A proline stood at the head of a helix in the target, clathrin heavy chain 1-like from the flowering plants (Mesangiospermae), separated from the preceding helix by a single asparagine. Its ring formed part of a mostly helical site that mixed charged, aromatic and aliphatic side chains.

The target sequence was: MEAKLPDARPLINVCDRFGFVPDLTHYLYTNNMLRYIEGYVQKVNPGNAPLVVGQLLDDECPEDFIKGLILSVRSLLPVEPLVDECEKRNRLRLLTQFLEHLVSEGSQDVYVHNALGKIIIDSNNNPEHFLTTNPYYDSRVVGKYCEKRDPTLAVVAYRRGQCDDELINVTNKNSLFKLQARLQEWFQ

The binder, a nanobody of 119 residues, began as: QVQLVESGGGLVQAGGSLRLSCGASGTGFIISKMGWYRQASGKQRELVASILSGGSTDYADSVKGRFTISRDNAKNTVYLQMNSLKPEDTAVYYCKAIVFDPDDDISYWGQGTQVTVSS

Predicted complex (target, then binder):
């Protein structure tokens, strides 16, 4: 005979119907109803998994649970909203293994490769190699990300993507004398 | 207890269309997944299409582009719009609903509705 557990299914039905997903997640987590969180994401509405992850991060849920949740949704998981939820909380690194798995399966999704690029830049894990060899990231997005961290990496990204205006601006702004001089010769 | 009532089956010429409906009666439950299965004479029952409460769908390869599943969560009703019907689509179509439980899901089946596609 199982212990009496609160029946959260009426609450899940209402919250899912009306889009109160962060509040639902917070309630389930703080009441230690992890099986309902897993069931909601896996069986009821996998498309809301990014909102669930975001709230679990706010509640300081252990990363291993969140990683397991992401793995359980896999192909149904909307990547861009998931990246957004993690990035705005400075937790993008959480997604490293998931994103690497998508790439290993052949993903060419720009949001996947942009997020990996940002992770590699933040960790300084051979970022120039990524920037010069990966054809799938958006040079504007990743180049802009680099400007705040390492302008020479921004030059690499912008040159690969032929982002001439951005390239000129970043070289002028950061006094990259040899490259700046060469570029100004081209424009004069 | 959940009871499923299908409607909309019948006889149709090849190339025609039919719309199946399945309503679930009862209160106090979450139907996490609803779907349509079909069983042709002498064959095993096979998935045609399914839909989660959040709207995510899955289709058999043989019906992709021709059939569309949709769902009205407020009415606990699932629909199957069947276009460009072929004689191979002839079968008894069964509605299935899965009631969410964090440990053990419970499946319910309708009694089925016959779809016959004549050449």

Residues were numbered consecutively along each chain, without an antibody numbering scheme, and the nanobody's binding loops were called CDR1, CDR2 and CDR3. Every structure was a computed model, and every effect on binding was a prediction rather than a measurement. Each mutant was made from the current lead, the best design up to that point, and compared with it.

The first mutant combined Leu52→Asp in CDR2 with Phe100→Tyr in CDR3. The starting design had no reliable placement on the target, so neither original residue could be assigned a partner. Predicted binding was reduced. The mutant could not be placed reliably either, which left no contacts to show whether the new charge, the new hydroxyl or both were responsible.

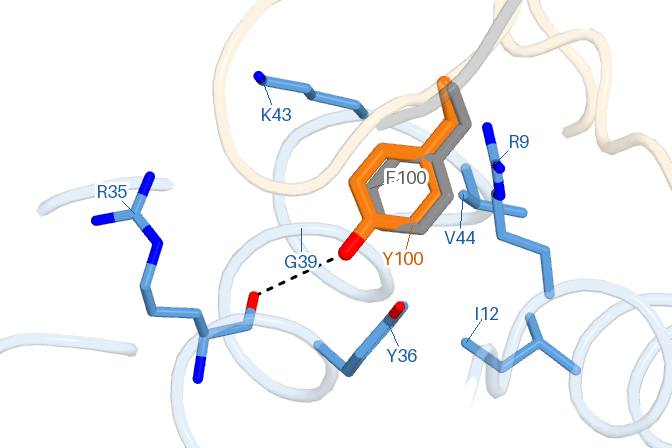
The binder's Phe100→Tyr change, with the old side chain in gray, the new one in orange, and target residues including Arg9, Tyr36 and Lys43 in blue. These views use one predicted model apiece and draw its polar contacts as dashes; the text follows the consensus of the predictions, so the two can differ.

The next mutant, again made from the starting design, carried Phe100→Ile and Pro102→Ile, both at CDR3 positions with no assignable contacts. It was predicted to bind worse. An aromatic ring and a backbone-constraining ring had each given way to a branched aliphatic group, but the binding geometry remained too uncertain to explain the result.

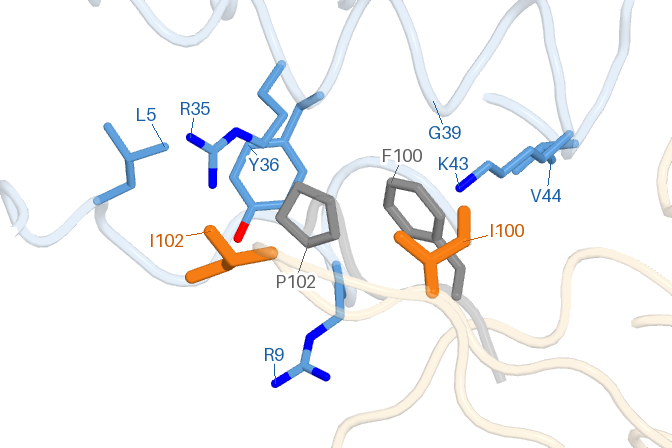
The binder's Phe100→Ile and Pro102→Ile changes, shown with target residues including Arg9, Arg35, Tyr36 and Lys43.

Ile98→Thr placed a smaller, more polar side chain near the beginning of CDR3, where the isoleucine's partners were likewise unknown. Predicted binding improved, and this mutant became the current lead. The complex could now be modelled with confidence, yet Thr98 itself made no consistent contact with the target. Its effect was therefore probably indirect, perhaps a shift in how the base of CDR3 presented the rest of the loop.

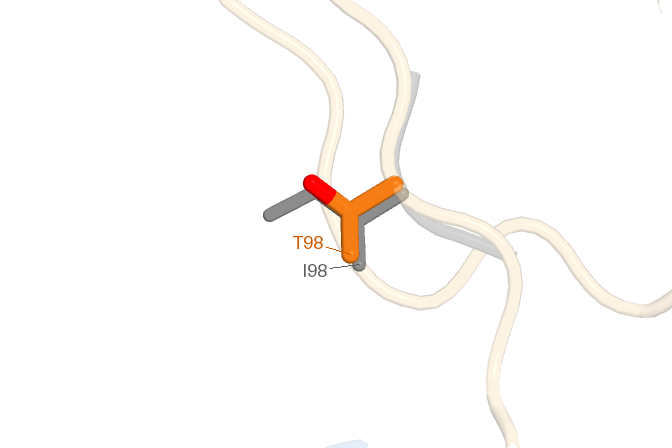
The binder's Ile98→Thr change, with no target residue near enough to be drawn.

With Thr98 in place, Ser32→Thr in CDR1 was paired with Asp103→Gln in CDR3. The serine had rested against the target's Lys43, and the aspartate had formed a salt bridge with the target's Arg35. The result was a large predicted loss, and the nanobody no longer had a dependable position on the target. Neutral glutamine cannot replace a carboxylate in an ion pair, which offered one likely cause. Threonine's extra methyl group might also have interfered, and the two effects could not be separated.

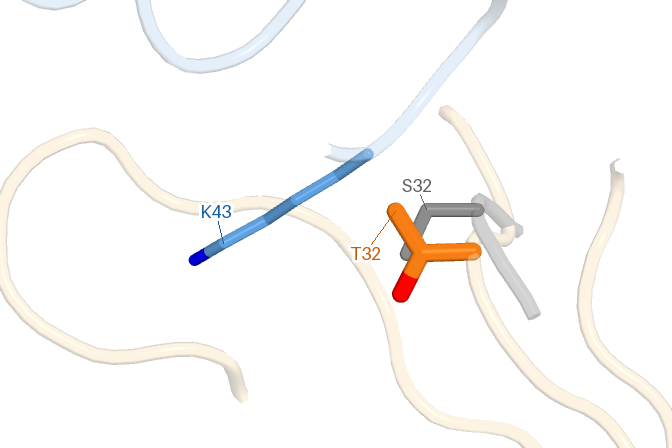
The binder's Ser32→Thr change beside the target's Lys43.

Pro102→Ile was then tested alone. In the current lead, this CDR3 proline lay against the target's Arg35 and Tyr36, and its backbone formed a hydrogen bond to that arginine. The mutant was a poorer predicted binder. Isoleucine preserved those contacts, but the neighbouring binder residue, Asp101, lost its backbone hydrogen bond to the target's Lys43. Because proline restricts backbone rotation, its ring may have been holding this stretch of the loop in a useful shape.

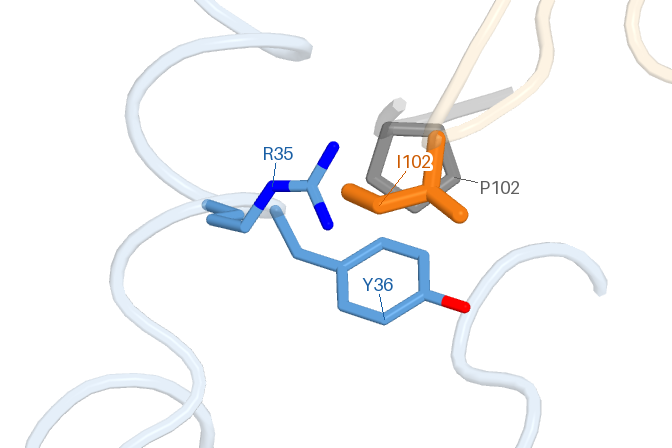
The binder's Pro102→Ile change, with the target's Arg35 and Tyr36.

Another mutant joined Phe29→Asp in CDR1 to Ser53→Arg in CDR2. The phenylalanine had no persistent contact with the target, and the serine only grazed the target's Val44. Predicted binding improved greatly, and both changes joined Thr98 in the current lead.

Arg53 formed a salt bridge with the target's Asp16, hydrogen-bonded to both the side chain and backbone of the target's Asn13, and lay against that asparagine and Val44. Arginine suits such a position because its long stem can cover nonpolar surface while its charged tip reaches polar partners. Asp29 stayed out of steady contact, and the binder's Ser32 and Phe100 gave up their packing against the target's Lys43 and Tyr36, respectively. The contacts pointed to Arg53 as the likelier source of the gain, although neither change was tested alone.

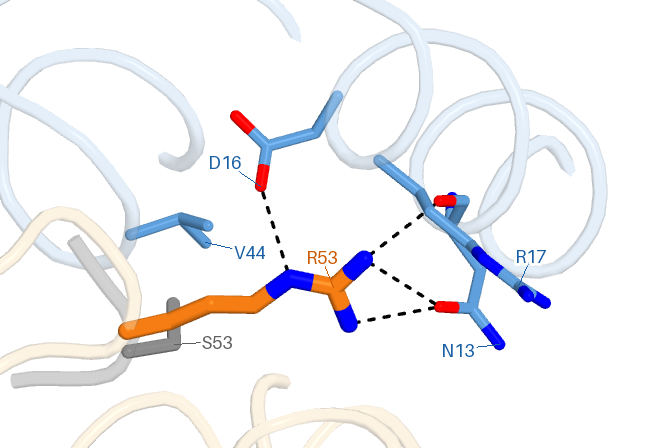
The binder's Ser53→Arg change, with the target's Asn13, Asp16, Arg17 and Val44.

Ile30→Leu in CDR1 came together with Ser56→Asn in CDR2. On the target, the isoleucine had contacted Arg9, Ile12 and Asn13, while the serine had only brushed Pro46 and Leu76. This mutant was predicted to bind better and became the current lead. Leu30 kept the contacts with the target's Ile12 and Asn13 but left Arg9, and Asn56 settled against the target's Pro46. The binder's Phe100 also recovered its contact with the target's Tyr36. A closer fit across the loops seemed a plausible reason, though the share owed to each change was unknown.

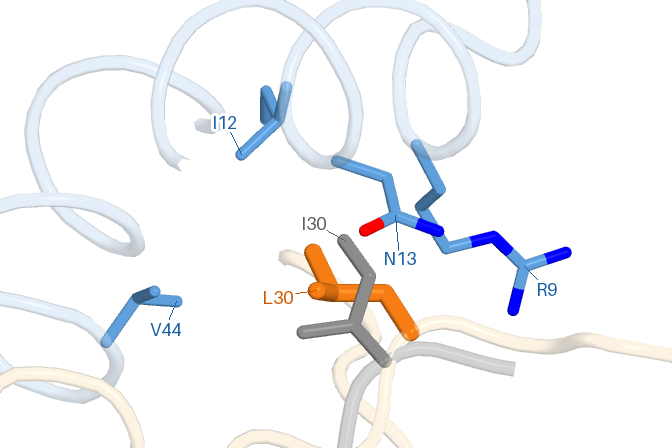
The binder's Ile30→Leu change, with the target's Arg9, Ile12, Asn13 and Val44.

Ser32→Tyr and Pro102→Leu enlarged side chains in CDR1 and CDR3. By now the serine rested on the target's Val44, while the proline still met the target's Arg35 and Tyr36. Predicted binding was reduced. Tyr32 reached the target's Lys43 as well as Val44, Leu102 kept the proline's contacts, and the binder's Leu30 added the target's Arg9 and Val44.

The losses fell in CDR2. Leu52 left the target's Pro46, Arg53 stopped packing against the target's Asn13, and Gly54 lost its backbone hydrogen bond with the target's Val44. Extra bulk in either of the other loops may have shifted the nanobody enough to unseat CDR2.

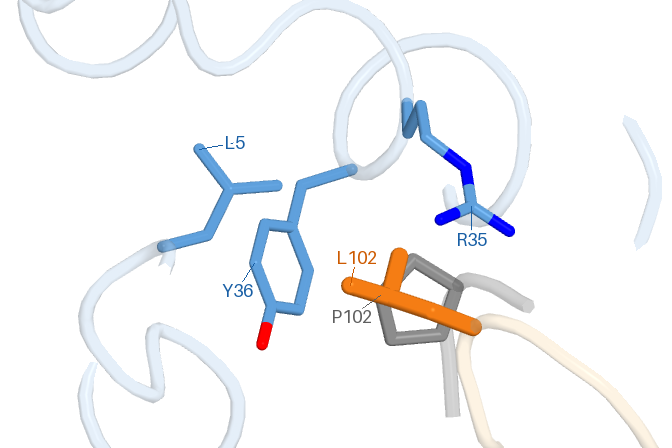
The binder's Pro102→Leu change, with the target's Leu5, Arg35 and Tyr36.

Gly54→Met added a long side chain in CDR2, where the glycine's backbone had been hydrogen-bonded directly to the backbone of the target's Val44. The mutant was predicted to bind far worse. Methionine lay against the target's Asn45 and Pro46, but the backbone bond disappeared. So did the hydrogen bond from the binder's Arg53 to the backbone of the target's Asn13, along with the packing of the binder's Ser32 and Leu52 against the target's Val44 and Pro46, respectively. Glycine probably allowed a close approach or a backbone turn that a side chain obstructed.

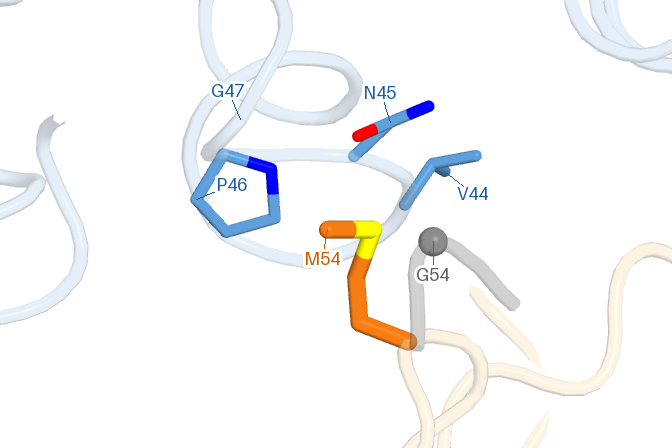
The binder's Gly54→Met change, with the target's Val44, Asn45, Pro46 and Gly47.

In the same loop, Leu52→Tyr replaced a side chain that sat against the target's Lys43 and Pro46. A large predicted loss followed. Tyrosine retained both partners and reached the target's Leu76, and the binder's Asn56 traded its packing on the target's Pro46 for a hydrogen bond to the backbone of the adjacent Gly47. However, the binder's Gly54 lost its bond with the target's Val44, and its Arg53 no longer lay against the target's Asn13. The larger ring appeared to gain its extra reach by displacing its neighbours.

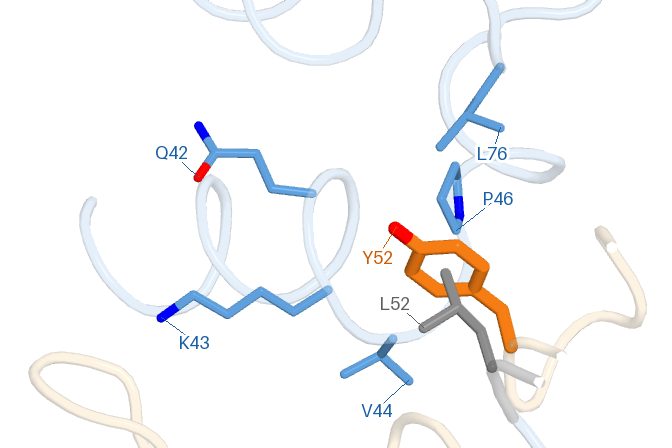
The binder's Leu52→Tyr change, shown with target residues including Lys43, Val44, Pro46 and Leu76.

Leu30→Phe in CDR1 was combined with Val99→Leu in CDR3. The leucine had contacted the target's Ile12 and Asn13, and the valine had scarcely reached the target's Arg9. Predicted binding was essentially unchanged, so the current lead was retained. Phe30 spread across the target's Arg9, Ile12, Asn13 and Val44, whereas Leu99 had no stable partner and the binder's Ser32 lost touch with the target's Val44. There seemed to be room for a ring at binder position 30, with gains and losses perhaps cancelling.

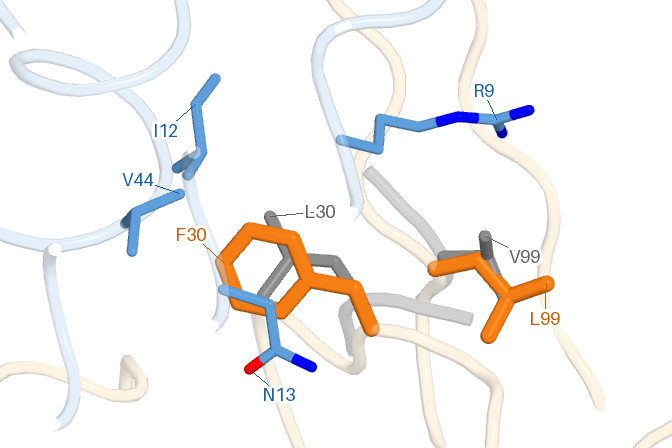
The binder's Leu30→Phe and Val99→Leu changes, with the target's Arg9, Ile12, Asn13 and Val44.

Leu52→Phe returned to the CDR2 leucine that met the target's Lys43 and Pro46, this time with a ring lacking tyrosine's hydroxyl. The mutant was a poorer predicted binder, though the loss was smaller than with tyrosine. Phenylalanine kept both contacts and added the target's Leu76, while the binder's Asn56 came away from the target's Pro46. The backbone bond made by the binder's Gly54 survived, which might explain the milder result. Both rings seemed to fit this position less well than leucine.

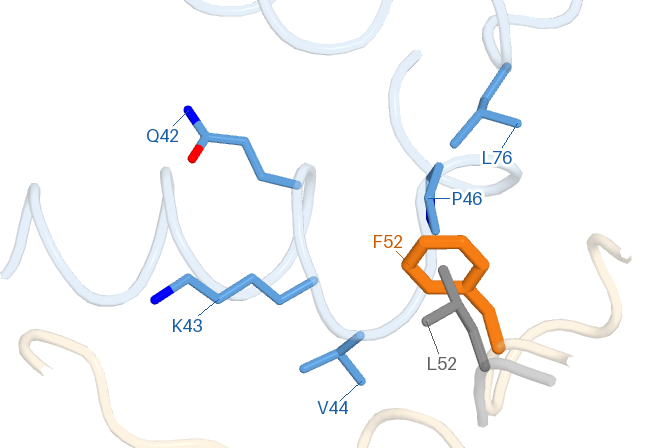
The binder's Leu52→Phe change, shown with target residues including Lys43, Pro46 and Leu76.

Pro102→Tyr put an aromatic side chain where the CDR3 proline had lain against the target's Arg35 and Tyr36 and bonded through its backbone to the arginine. Predicted binding was reduced. Tyrosine still touched both residues, and the binder's Leu30 gained contact with the target's Val44, but the backbone hydrogen bond was gone. As with isoleucine, the packing survived while a backbone interaction failed, supporting the idea that proline's contribution lay in shaping the loop.

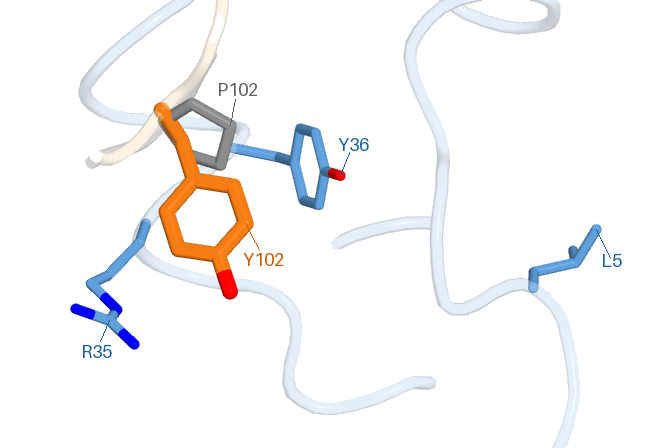
The binder's Pro102→Tyr change, with the target's Leu5, Arg35 and Tyr36.

Gly54→Ser introduced a small polar side chain at the CDR2 glycine that paired with the backbone of the target's Val44. Predicted binding was greatly reduced. Serine lost that hydrogen bond and only skimmed the target's Val44, Asn45 and Pro46. The binder's Leu52 and Asn56 both left the target's Pro46, and its Ser32 left the target's Val44, although its Leu30 picked up the target's Arg9 and Val44. Since small serine and large methionine were both very costly, the likely problem was having any side chain here.

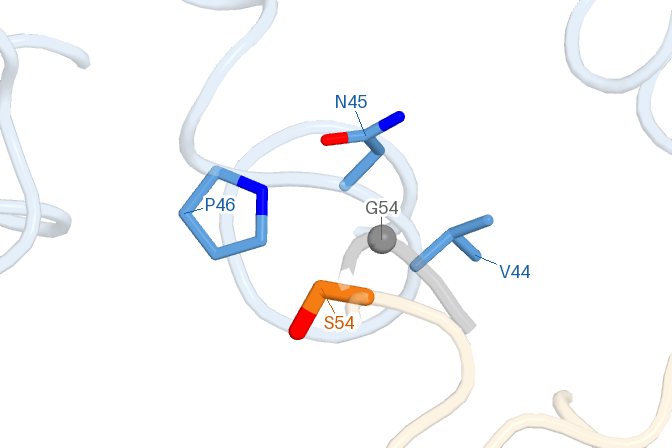
The binder's Gly54→Ser change, with the target's Val44, Asn45 and Pro46.

Asn56→Pro in CDR2 was paired with Phe100→Tyr in CDR3. The asparagine had rested on the target's Pro46. The phenylalanine had sat among the target's Arg9, Tyr36, Gly39, Lys43 and Val44, with its backbone hydrogen-bonded to Arg9. This mutant was a far poorer predicted binder.

Pro56 made only glancing contact with the target's Leu76, and Tyr100 kept the old partners except Val44. Further along CDR3, Asp101 lost its backbone bond to the target's Lys43, and Pro102 stopped packing against the target's Arg35. Both loops had been disturbed, so either change could have contributed.

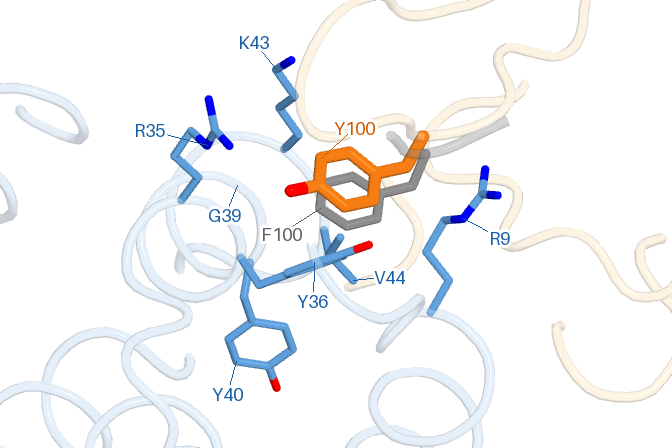
The binder's Phe100→Tyr change, shown with target residues including Arg9, Tyr36, Gly39, Lys43 and Val44.

Leu52→Trp and Asn56→Lys both fell in CDR2, where the leucine had contacted the target's Lys43 and both residues had met the target's Pro46. The predicted loss was large. Tryptophan retained only Lys43, and the new lysine lay against the target's Leu76, so neither covered the proline. The binder's Asp105 also lost its packing on the target's Lys43, while its Leu30 gained the target's Val44. The result agreed with a size limit at binder position 52, although the lysine may have shared the blame.

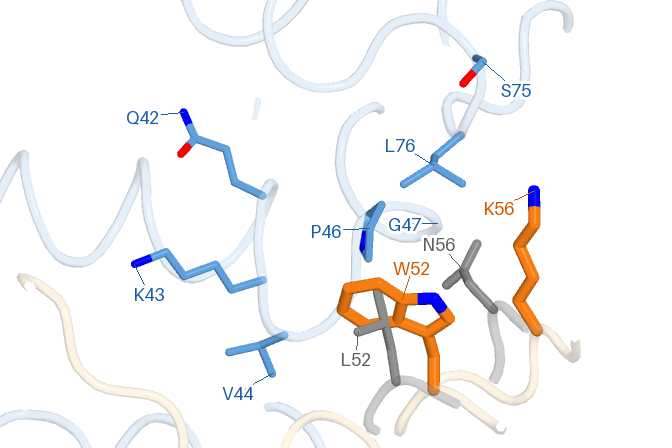
The binder's Leu52→Trp and Asn56→Lys changes, shown with target residues including Lys43, Pro46 and Leu76.

Phe100→Tyr was also made alone, adding just a hydroxyl to the CDR3 ring that lay among the target's Arg9, Tyr36, Gly39, Lys43 and Val44. The mutant was predicted to bind worse. Tyrosine kept the backbone bond to the target's Arg9 and formed a new hydrogen bond to the backbone of the target's Arg35, but it left Val44. Once again, the binder's Asp101 lost its bond to the target's Lys43, and its Pro102 lost its packing on the target's Arg35.

Accommodating the hydroxyl probably moved the ring and the loop, at a cost greater than the new bond repaid. The loss was smaller than in the mutant that also carried Asn56→Pro, suggesting that the proline had done further harm there.

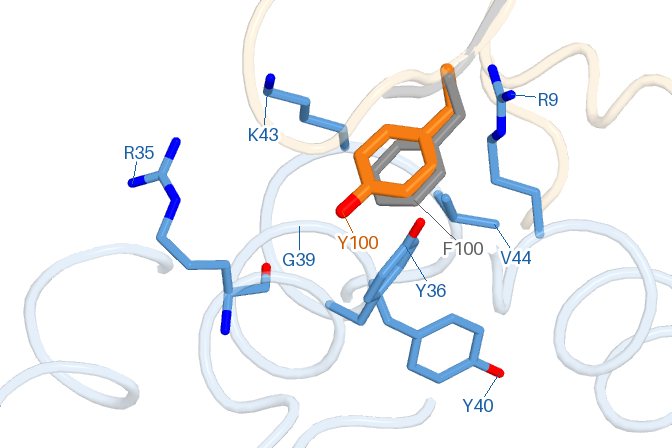
The binder's Phe100→Tyr change, shown with target residues including Arg9, Arg35, Tyr36, Lys43 and Val44.

The best design overall carried Phe29→Asp, Ile30→Leu, Ser53→Arg, Ser56→Asn and Ile98→Thr. It was predicted to bind far better than the starting nanobody, and its interface was modelled with confidence.

Its sequence was: QVQLVESGGGLVQAGGSLRLSCGASGTGDLISKMGWYRQASGKQRELVASILRGGNTDYADSVKGRFTISRDNAKNTVYLQMNSLKPEDTAVYYCKATVFDPDDDISYWGQGTQVTVSS

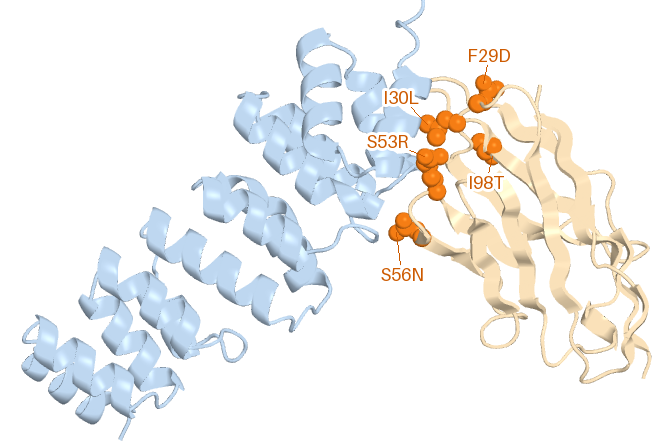
The whole final complex, with the target in pale blue, the binder in pale orange, and side chains that differ from the starting design as orange spheres.

Taken together, the predictions favored a binder whose CDR2 fitted closely around the target's Val44 and Pro46. That fit called for glycine at binder position 54, pairing backbone to backbone with Val44, and for moderately sized residues, leucine at 52 and asparagine at 56, against Pro46. At binder position 53, the favored design had a long, positively charged arginine reaching the target's Asn13 and Asp16. In CDR1, a hydrophobic leucine or phenylalanine at 30 covered the target's Ile12 and Asn13, and a small serine at 32 met the target's Val44.

In CDR3, the predictions favored threonine at 98 as an indirect support, phenylalanine at 100 between the target's Arg9 and the helix bearing Tyr36 and Lys43, and proline at 102 against the target's Arg35 and Tyr36. The binder's acidic Asp103 and Asp105 paired with the target's Arg35 and Lys43, respectively, and the backbone of its Asp101 also bonded to that lysine. The changes to avoid in the binder, by these predictions, were a side chain at 54, an aromatic ring at 52, a ring hydroxyl at 100 and replacement of Pro102, and with less certainty a proline at 56 or removal of the charge at 103. New contacts did not improve predicted binding when they came at the expense of the existing backbone hydrogen bonds.